Scientist: The target is a halobacterial output domain-containing protein from Haloferacales.

Target sequence: MPDKPSDSLALSEEQKLVTFERHDDALFEDDLLSAFKQADQNLADQDGPMRKFIDFSAVSNLTWENPQLEVRTKVWGYPLRITSDYIIIYSAE

Starting antibody Fv: VH: EVQLQQSGAELVKPGASVKLSCTSSGFIFTRSPMQWVKQRPEEGLEWIGRISPARGNAKYDPKFQGKATITVDTSSNTAYLQLNSLTSEDTALYYCTRRDYYVNLGFQYWGQGTLVTVSA VL: DIQMTQSPASLSASVGETVTITCRASGNVGLNLSWFQQKQGKSPQLLVYSAKNLADGVPSRFSGSGSGTQYSLKINSLQPEDFGTYYCQHEDEPPYTFGGGTKLEIK

Here is the predicted structure of the unmutated complex.
Amino acid sequence: MPDKPSDSLALSEEQKLVTFERHDDALFEDDLLSAFKQADQNLADQDGPMRKFIDFSAVSNLTWENPQLEVRTKVWGYPLRITSDYIIIYSAE
Amino acid sequence: EVQLQQSGAELVKPGASVKLSCTSSGFIFTRSPMQWVKQRPEEGLEWIGRISPARGNAKYDPKFQGKATITVDTSSNTAYLQLNSLTSEDTALYYCTRRDYYVNLGFQYWGQGTLVTVSA
Amino acid sequence: DIQMTQSPASLSASVGETVTITCRASGNVGLNLSWFQQKQGKSPQLLVYSAKNLADGVPSRFSGSGSGTQYSLKINSLQPEDFGTYYCQHEDEPPYTFGGGTKLEIK
Repeated sequence: MPDKPSDSLALSEEQKLVTFERHDDALFEDDLLSAFKQADQNLADQDGPMRKFIDFSAVSNLTWENPQLEVRTKVWGYPLRITSDYIIIYSAE
Repeated sequence: EVQLQQSGAELVKPGASVKLSCTSSGFIFTRSPMQWVKQRPEEGLEWIGRISPARGNAKYDPKFQGKATITVDTSSNTAYLQLNSLTSEDTALYYCTRRDYYVNLGFQYWGQGTLVTVSA
Repeated sequence: DIQMTQSPASLSASVGETVTITCRASGNVGLNLSWFQQKQGKSPQLLVYSAKNLADGVPSRFSGSGSGTQYSLKINSLQPEDFGTYYCQHEDEPPYTFGGGTKLEIK
């Protein structure tokens, strides 16, 4: 039996690139771009803009007052975990 | 020019409380996290905690829970560190620090430090 | 919570030597590691952020490397102004713990 999907959390821990602390007065898309720049500046050359992979307005309008709220998605093939305080970028698989 | 100006040195008795301040000034206003760092004489740096200014929520190293309380007043760009039930182990230099993500992603702005001396 | 193990605790070196200071994280902090220099009686000064990026005004003889759990600060061709204490700090998730420090002294 292969390892269960939750053992990919150990894989996720080993593949963490950046934990970026969100800024309260910045646009989400600006924070996301800065997080990707911190992870690898060559990511600015990715095919297509970030907005093709994530709806900035939808994310910004979520009820971030809820500390249990998390968004998990992918942008440019990189898994993301977004919380009220952080954007966490993991290595592409 | 971004500056962090901390309140002056404190000489206090054991069992008392003290409240230190750190005021940010400068051209670029960002709402980056602010953190407090302790350095006992001839010792290393210890992280106390940090605060998210917009939400006013603080997170602490477990060693400082109950000892330290971090608050912020966004209208004056000032953060506070309150230390309770002071003992000789609280004698230390206390720094505030912030980062500016637009120029540099690290904690590049440091206050001058506030010396707290706990003496009978 | 992540602990940072910094080595060596102290180091004596001559001007012109190359030295390396290391930090090990007890868990993966990715690129979220900074290096600071603190001179006697002064506030810490940022040298390196995001593991490898030099802060503004830091001489190119400083370099940072590593990711995940292992990190190094290298100082090529030591200068008299490089003496002081060096700290690493992770900035992953709180608590943002520091390494124990490395005191660099001139021989």

Colleague: The structures and the changes in binding described here all come from computation, and none is a measurement.

Scientist: Numbering each chain sequentially, what does light N28->Q in CDR-L1 do?

Colleague: The model cannot place the starting antibody reliably, so N28 has no known partner. Predicted affinity decreases. The variant's placement is just as uncertain, leaving no contacts to explain why.

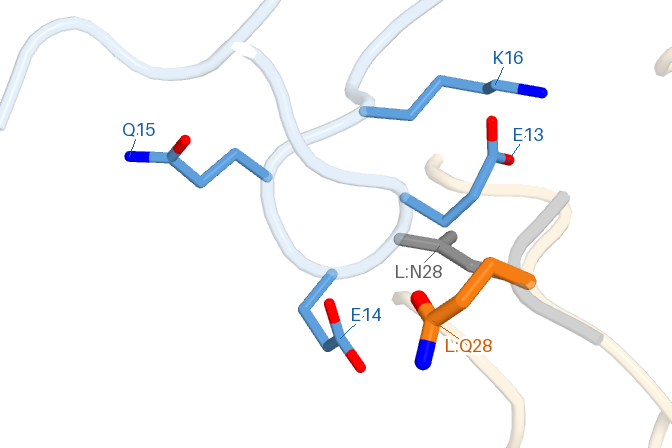
Light N28->Q near target E13, E14, Q15 and K16, with the old side chain gray, the new one orange and the target's residues blue. In every panel, a dashed line is a polar contact in that particular model; some don't hold up in repeat predictions, and the text doesn't count them.

Scientist: What about heavy S32->A / light S50->A, in CDR-H1 and CDR-L2?

Colleague: Neither serine has an established contact. The variant is less likely to bind, by the model. Each change removes a hydroxyl, but their effects cannot be separated.

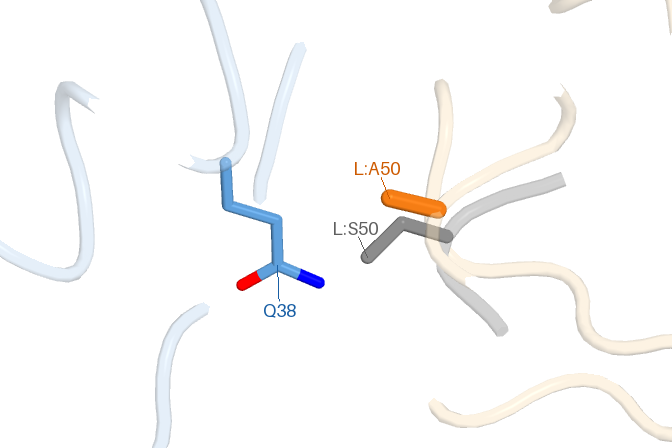
Light S50->A beside target Q38.

Scientist: And light G27->R, which puts a long, positive side chain in CDR-L1?

Colleague: What the glycine touches is unknown. Predicted affinity is about the same and the pose remains unsettled, so the starting design stays the baseline.

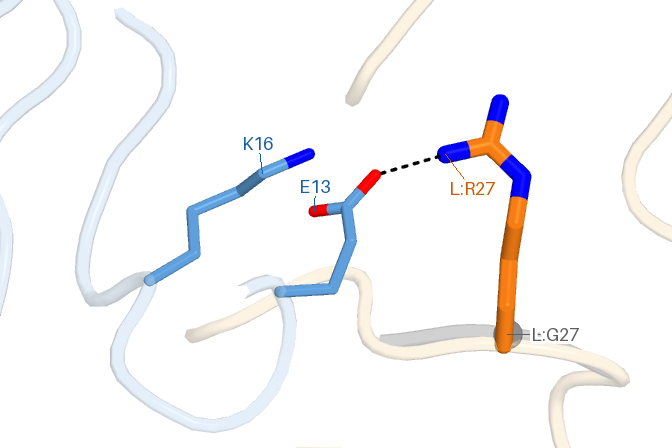
Light G27->R with target E13 and K16.

Scientist: How does light N32->Y fare in that loop?

Colleague: This asparagine has no assignable partner yet. Swapping its small amide for an aromatic ring is predicted to destabilize the complex, with no dependable structure to show the cause.

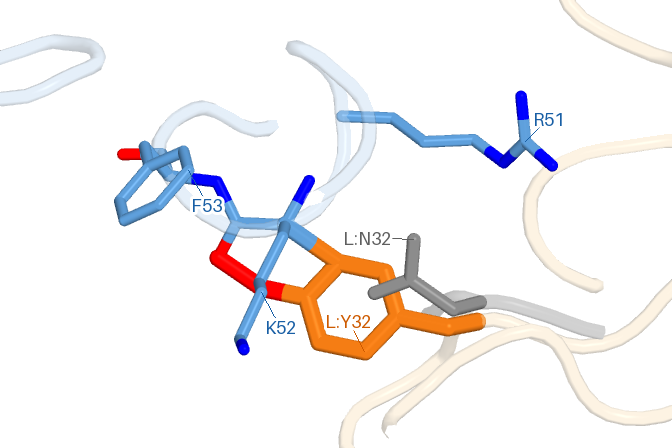
Light N32->Y with target R51, K52 and F53, the old binder overlaid on the new pose.

Scientist: Suppose we take heavy R55->I / light N28->I.

Colleague: That makes polar positions in CDR-H2 and CDR-L1 hydrophobic, neither with known contacts. Predicted affinity decreases, and the antibody still finds no definite place on the target.

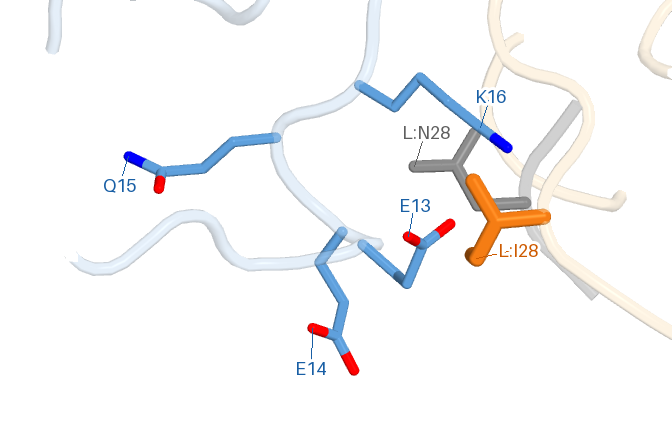
Light N28->I near target residues E13 through K16.

Scientist: What happens with heavy R99->Y in CDR-H3?

Colleague: The arginine's partners, if any, are unresolved. By the model, the tyrosine variant is less likely to bind. A positive charge is gone, but the structure is too uncertain to say whether that matters.

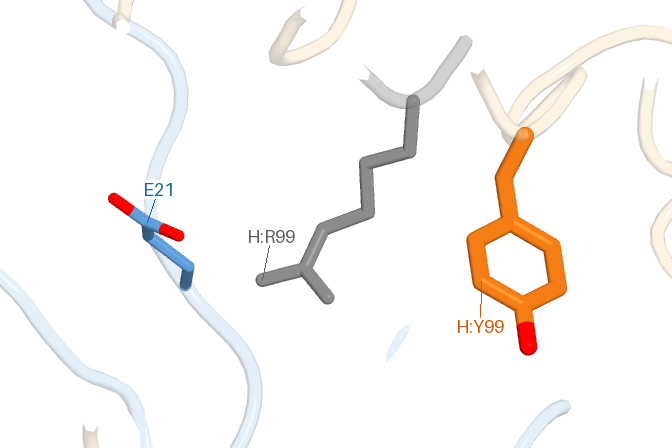
Heavy R99->Y with target E21.

Scientist: And light N28->H / light D92->L?

Colleague: These lie in CDR-L1 and CDR-L3, again without trustworthy contacts. Together they are predicted to destabilize the complex. No clear pose emerges, and neither change can be singled out.

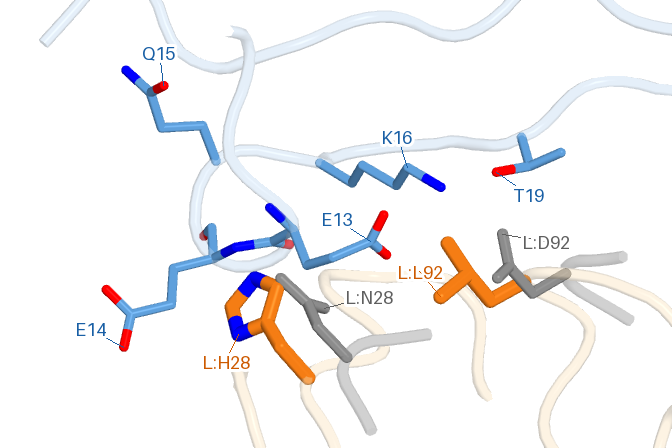
Light N28->H / light D92->L with target E13 through K16 and T19.

Scientist: What of heavy Y102->L / light Y96->D?

Colleague: Each CDR3 loop gives up a tyrosine whose contacts are undetermined. Predicted affinity decreases, and the placement stays doubtful. The baseline is still the starting design.

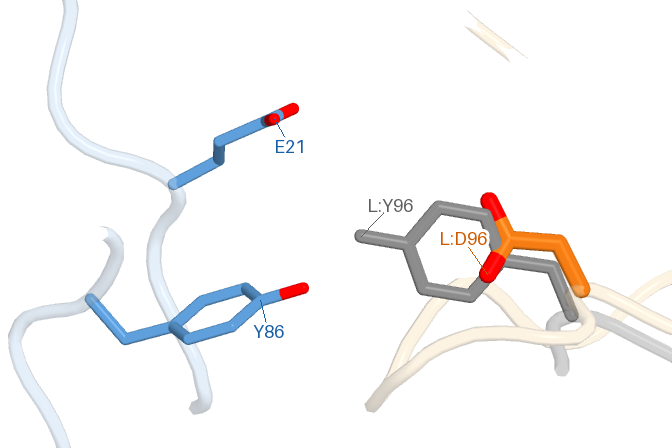
Light Y96->D with target E21 and Y86.

Scientist: How about light P94->R in CDR-L3?

Colleague: The proline has no identifiable partner. This variant is more likely to bind, by the model, and becomes the baseline. The antibody now takes a well-defined position, with light R94 forming salt bridges to target E21, on a strand, and D85, in a loop. Its backbone also hydrogen bonds to target Y86.

A positive side chain reaching those acids probably anchors the pose. Replacing proline also frees a backbone NH and relaxes the loop's geometry, which may contribute.

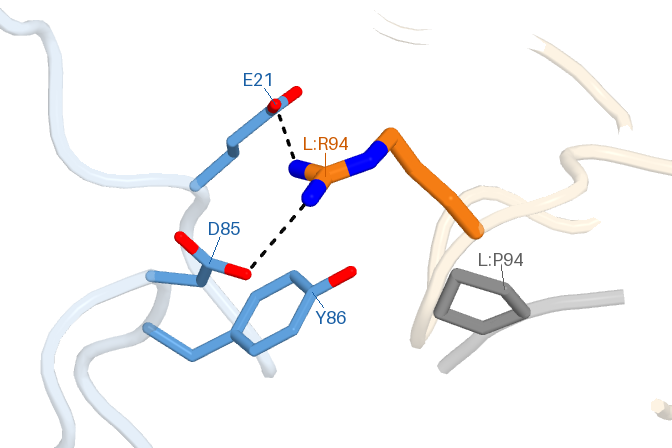
Light P94->R with target E21, D85 and Y86.

Scientist: From that baseline, what does light N32->Q do?

Colleague: Light N32 now rests against target V18 and T19 and hydrogen bonds to the T19 backbone. With glutamine, predicted affinity decreases sharply, and the model can no longer place the antibody with confidence.

The amide is the same but sits one carbon farther out. A strand's backbone offers little give, so this site probably needs asparagine's exact reach. That would also fit the earlier result with the bulkier tyrosine. Light N32 stays.

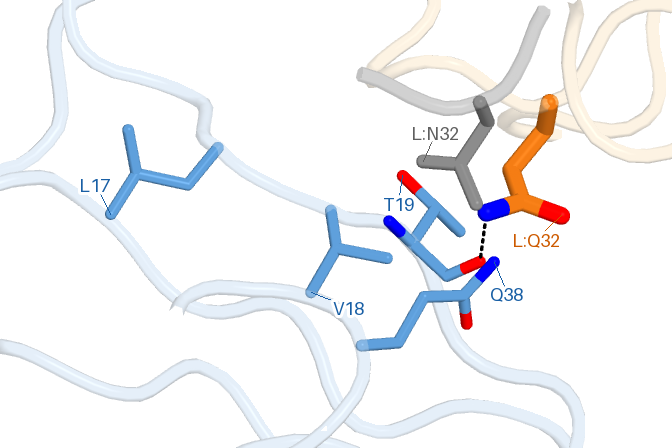
Light N32->Q with target L17, V18, T19 and Q38.

Scientist: And heavy P33->R in CDR-H1?

Colleague: The proline lies against target H23. The change is predicted to stabilize the complex greatly, and it joins the baseline. Heavy R33 keeps the H23 contact, lies along target E21 and forms a salt bridge with it, and hydrogen bonds to the backbone of target R22.

Arginine likely suits this spot because its long stem can pack while its charged tip reaches both an acid and a backbone carbonyl. Target E21 is now held from both antibody chains.

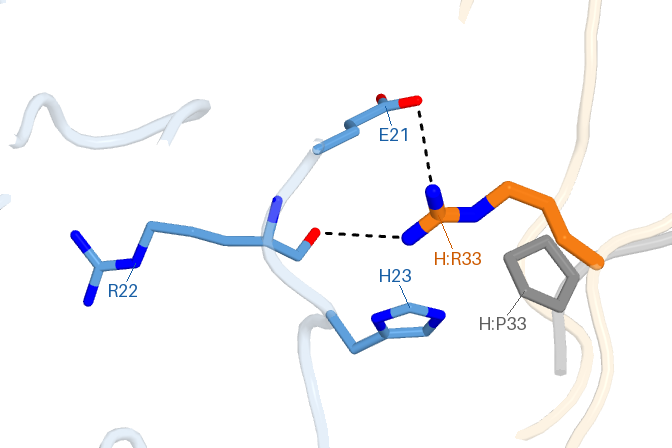
Heavy P33->R with target E21, R22 and H23.

Scientist: What about heavy R55->T / light N28->Q?

Colleague: Heavy R55 leans on target D24 and D25 in a loop, without a salt bridge. Light N28 touches target E13 and hydrogen bonds to its backbone, while its own backbone bonds to target K16. Predicted affinity increases, and both changes are carried forward.

Heavy T55 sits against D24 and hydrogen bonds to it, so a short hydroxyl side chain may fit better than an unpaired arginine. Light Q28 loses the bond to E13, but contacts both E13 and E14 in their helix and keeps the backbone bond to K16. Neither change can take the credit alone. Light N28->Q by itself lowered predicted affinity earlier, but that was before the antibody had a settled pose.

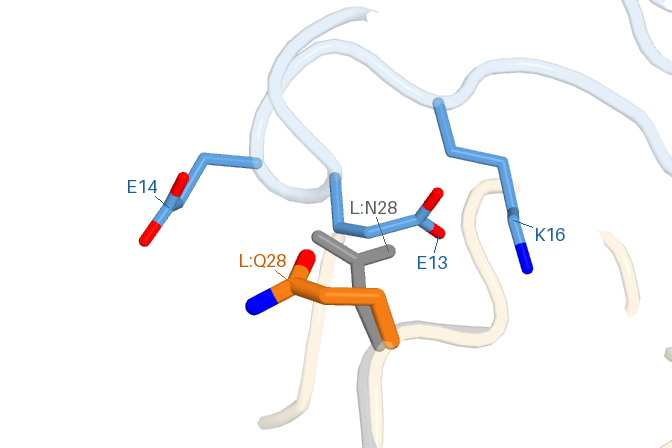
Light N28->Q with target E13, E14 and K16.

Scientist: What does light L33->F in CDR-L1 do?

Colleague: The leucine makes no consistent contact with the target. Predicted affinity is essentially unchanged, so the baseline keeps it. Phenylalanine does not engage the target either, though nearby contacts shift. Light Q28 leaves target E13 and E14 to lie against K16 and bond to its backbone, and light D92 also settles against K16. Those gains and losses may roughly cancel.

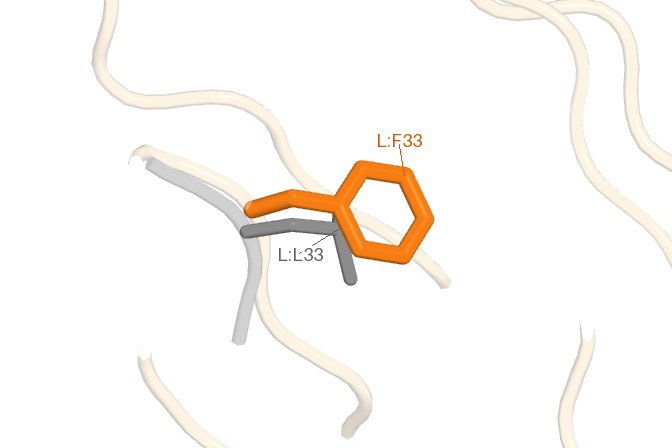
Light L33->F, with no target residue close enough to draw.

Scientist: And heavy Y102->R in CDR-H3?

Colleague: The tyrosine rests on target D30 and S34, both helical. The variant is less likely to bind, by the model, and is dropped. The arginine holds no lasting contact, even with the acidic D30. The ring's broad surface probably provides packing that a flexible chain cannot, so a nearby acid is not reason enough to add a positive charge.

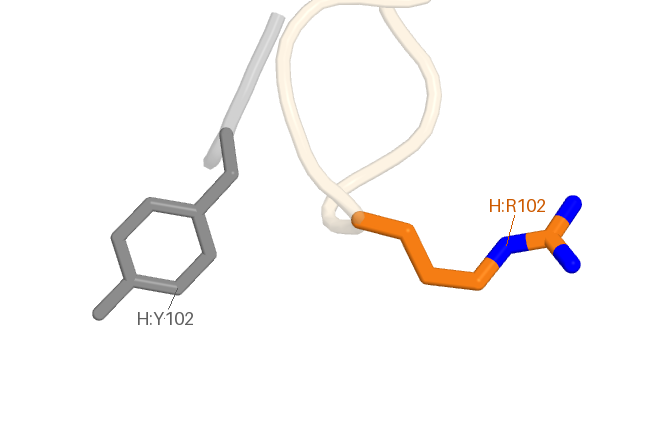
Heavy Y102->R, with the old binder overlaid on the new pose and no target residue close enough to draw.

Scientist: What about light N32->G / light R94->Y?

Colleague: Light N32 touches target T19 and bonds to its backbone. Light R94 lies against target E21, forms salt bridges with E21 and D85, and hydrogen bonds to target Y86 through both side chain and backbone. The pair is predicted to destabilize the complex severely, so the baseline stands.

Glycine loses hold of T19. Tyrosine touches and hydrogen bonds to E21 and keeps the backbone bond to Y86, but cannot form salt bridges. Elsewhere, heavy R33 no longer packs against E21, and light L31 stops packing against target L17 and V18. A new salt bridge from heavy K59 to target D85 evidently does not compensate. Both changes plausibly hurt, though their shares are unknown.

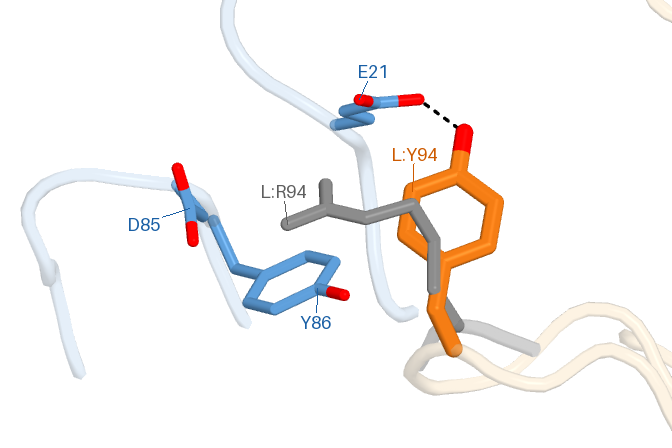
Light R94->Y with target E21, D85 and Y86.

Scientist: Which design comes out best overall?

Colleague: The one carrying heavy P33->R / heavy R55->T / light N28->Q / light P94->R. By the model it is far more likely to bind than the start, and its interface is confidently predicted.

Final sequence: VH: EVQLQQSGAELVKPGASVKLSCTSSGFIFTRSRMQWVKQRPEEGLEWIGRISPATGNAKYDPKFQGKATITVDTSSNTAYLQLNSLTSEDTALYYCTRRDYYVNLGFQYWGQGTLVTVSA VL: DIQMTQSPASLSASVGETVTITCRASGQVGLNLSWFQQKQGKSPQLLVYSAKNLADGVPSRFSGSGSGTQYSLKINSLQPEDFGTYYCQHEDERPYTFGGGTKLEIK

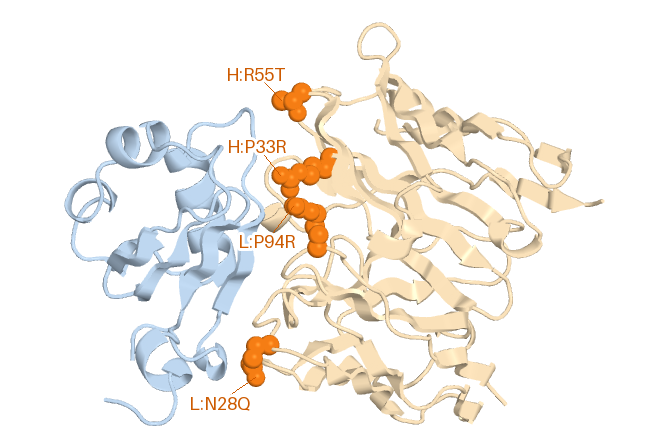
The whole final complex, with the target pale blue, the binder pale orange and the side chains that differ from the start as orange spheres.

Scientist: So what does this target want from a binder?

Colleague: Above all, the predictions favor positive charge around target E21. Arginines at heavy 33 and light 94 have the clearest support, since each raises predicted affinity as a single change. Heavy R50 also pairs with E21, and light Y96 hydrogen bonds to it.

Along target L17 to T19, they favor a close fit to the strand: hydrophobic light L31, which also bonds backbone to backbone with L17, and a short amide at light 32. Acidic light D92 and E93 complement target K16 and R81. Heavy Y101 and Y102 supply aromatic packing against target H23 and against D30 and S34, respectively. Small polar residues, heavy T55 and N57, hydrogen bond to target D24, while light Q28 meets the E13 to K16 stretch, although none of these has an isolated benefit.

The predictions argue against lengthening or enlarging light N32, against removing its side chain together with the charge at light 94, and against trading the ring at heavy 102 for arginine. They favor charge where it can actually reach a partner, with the surrounding packing and backbone bonds kept intact.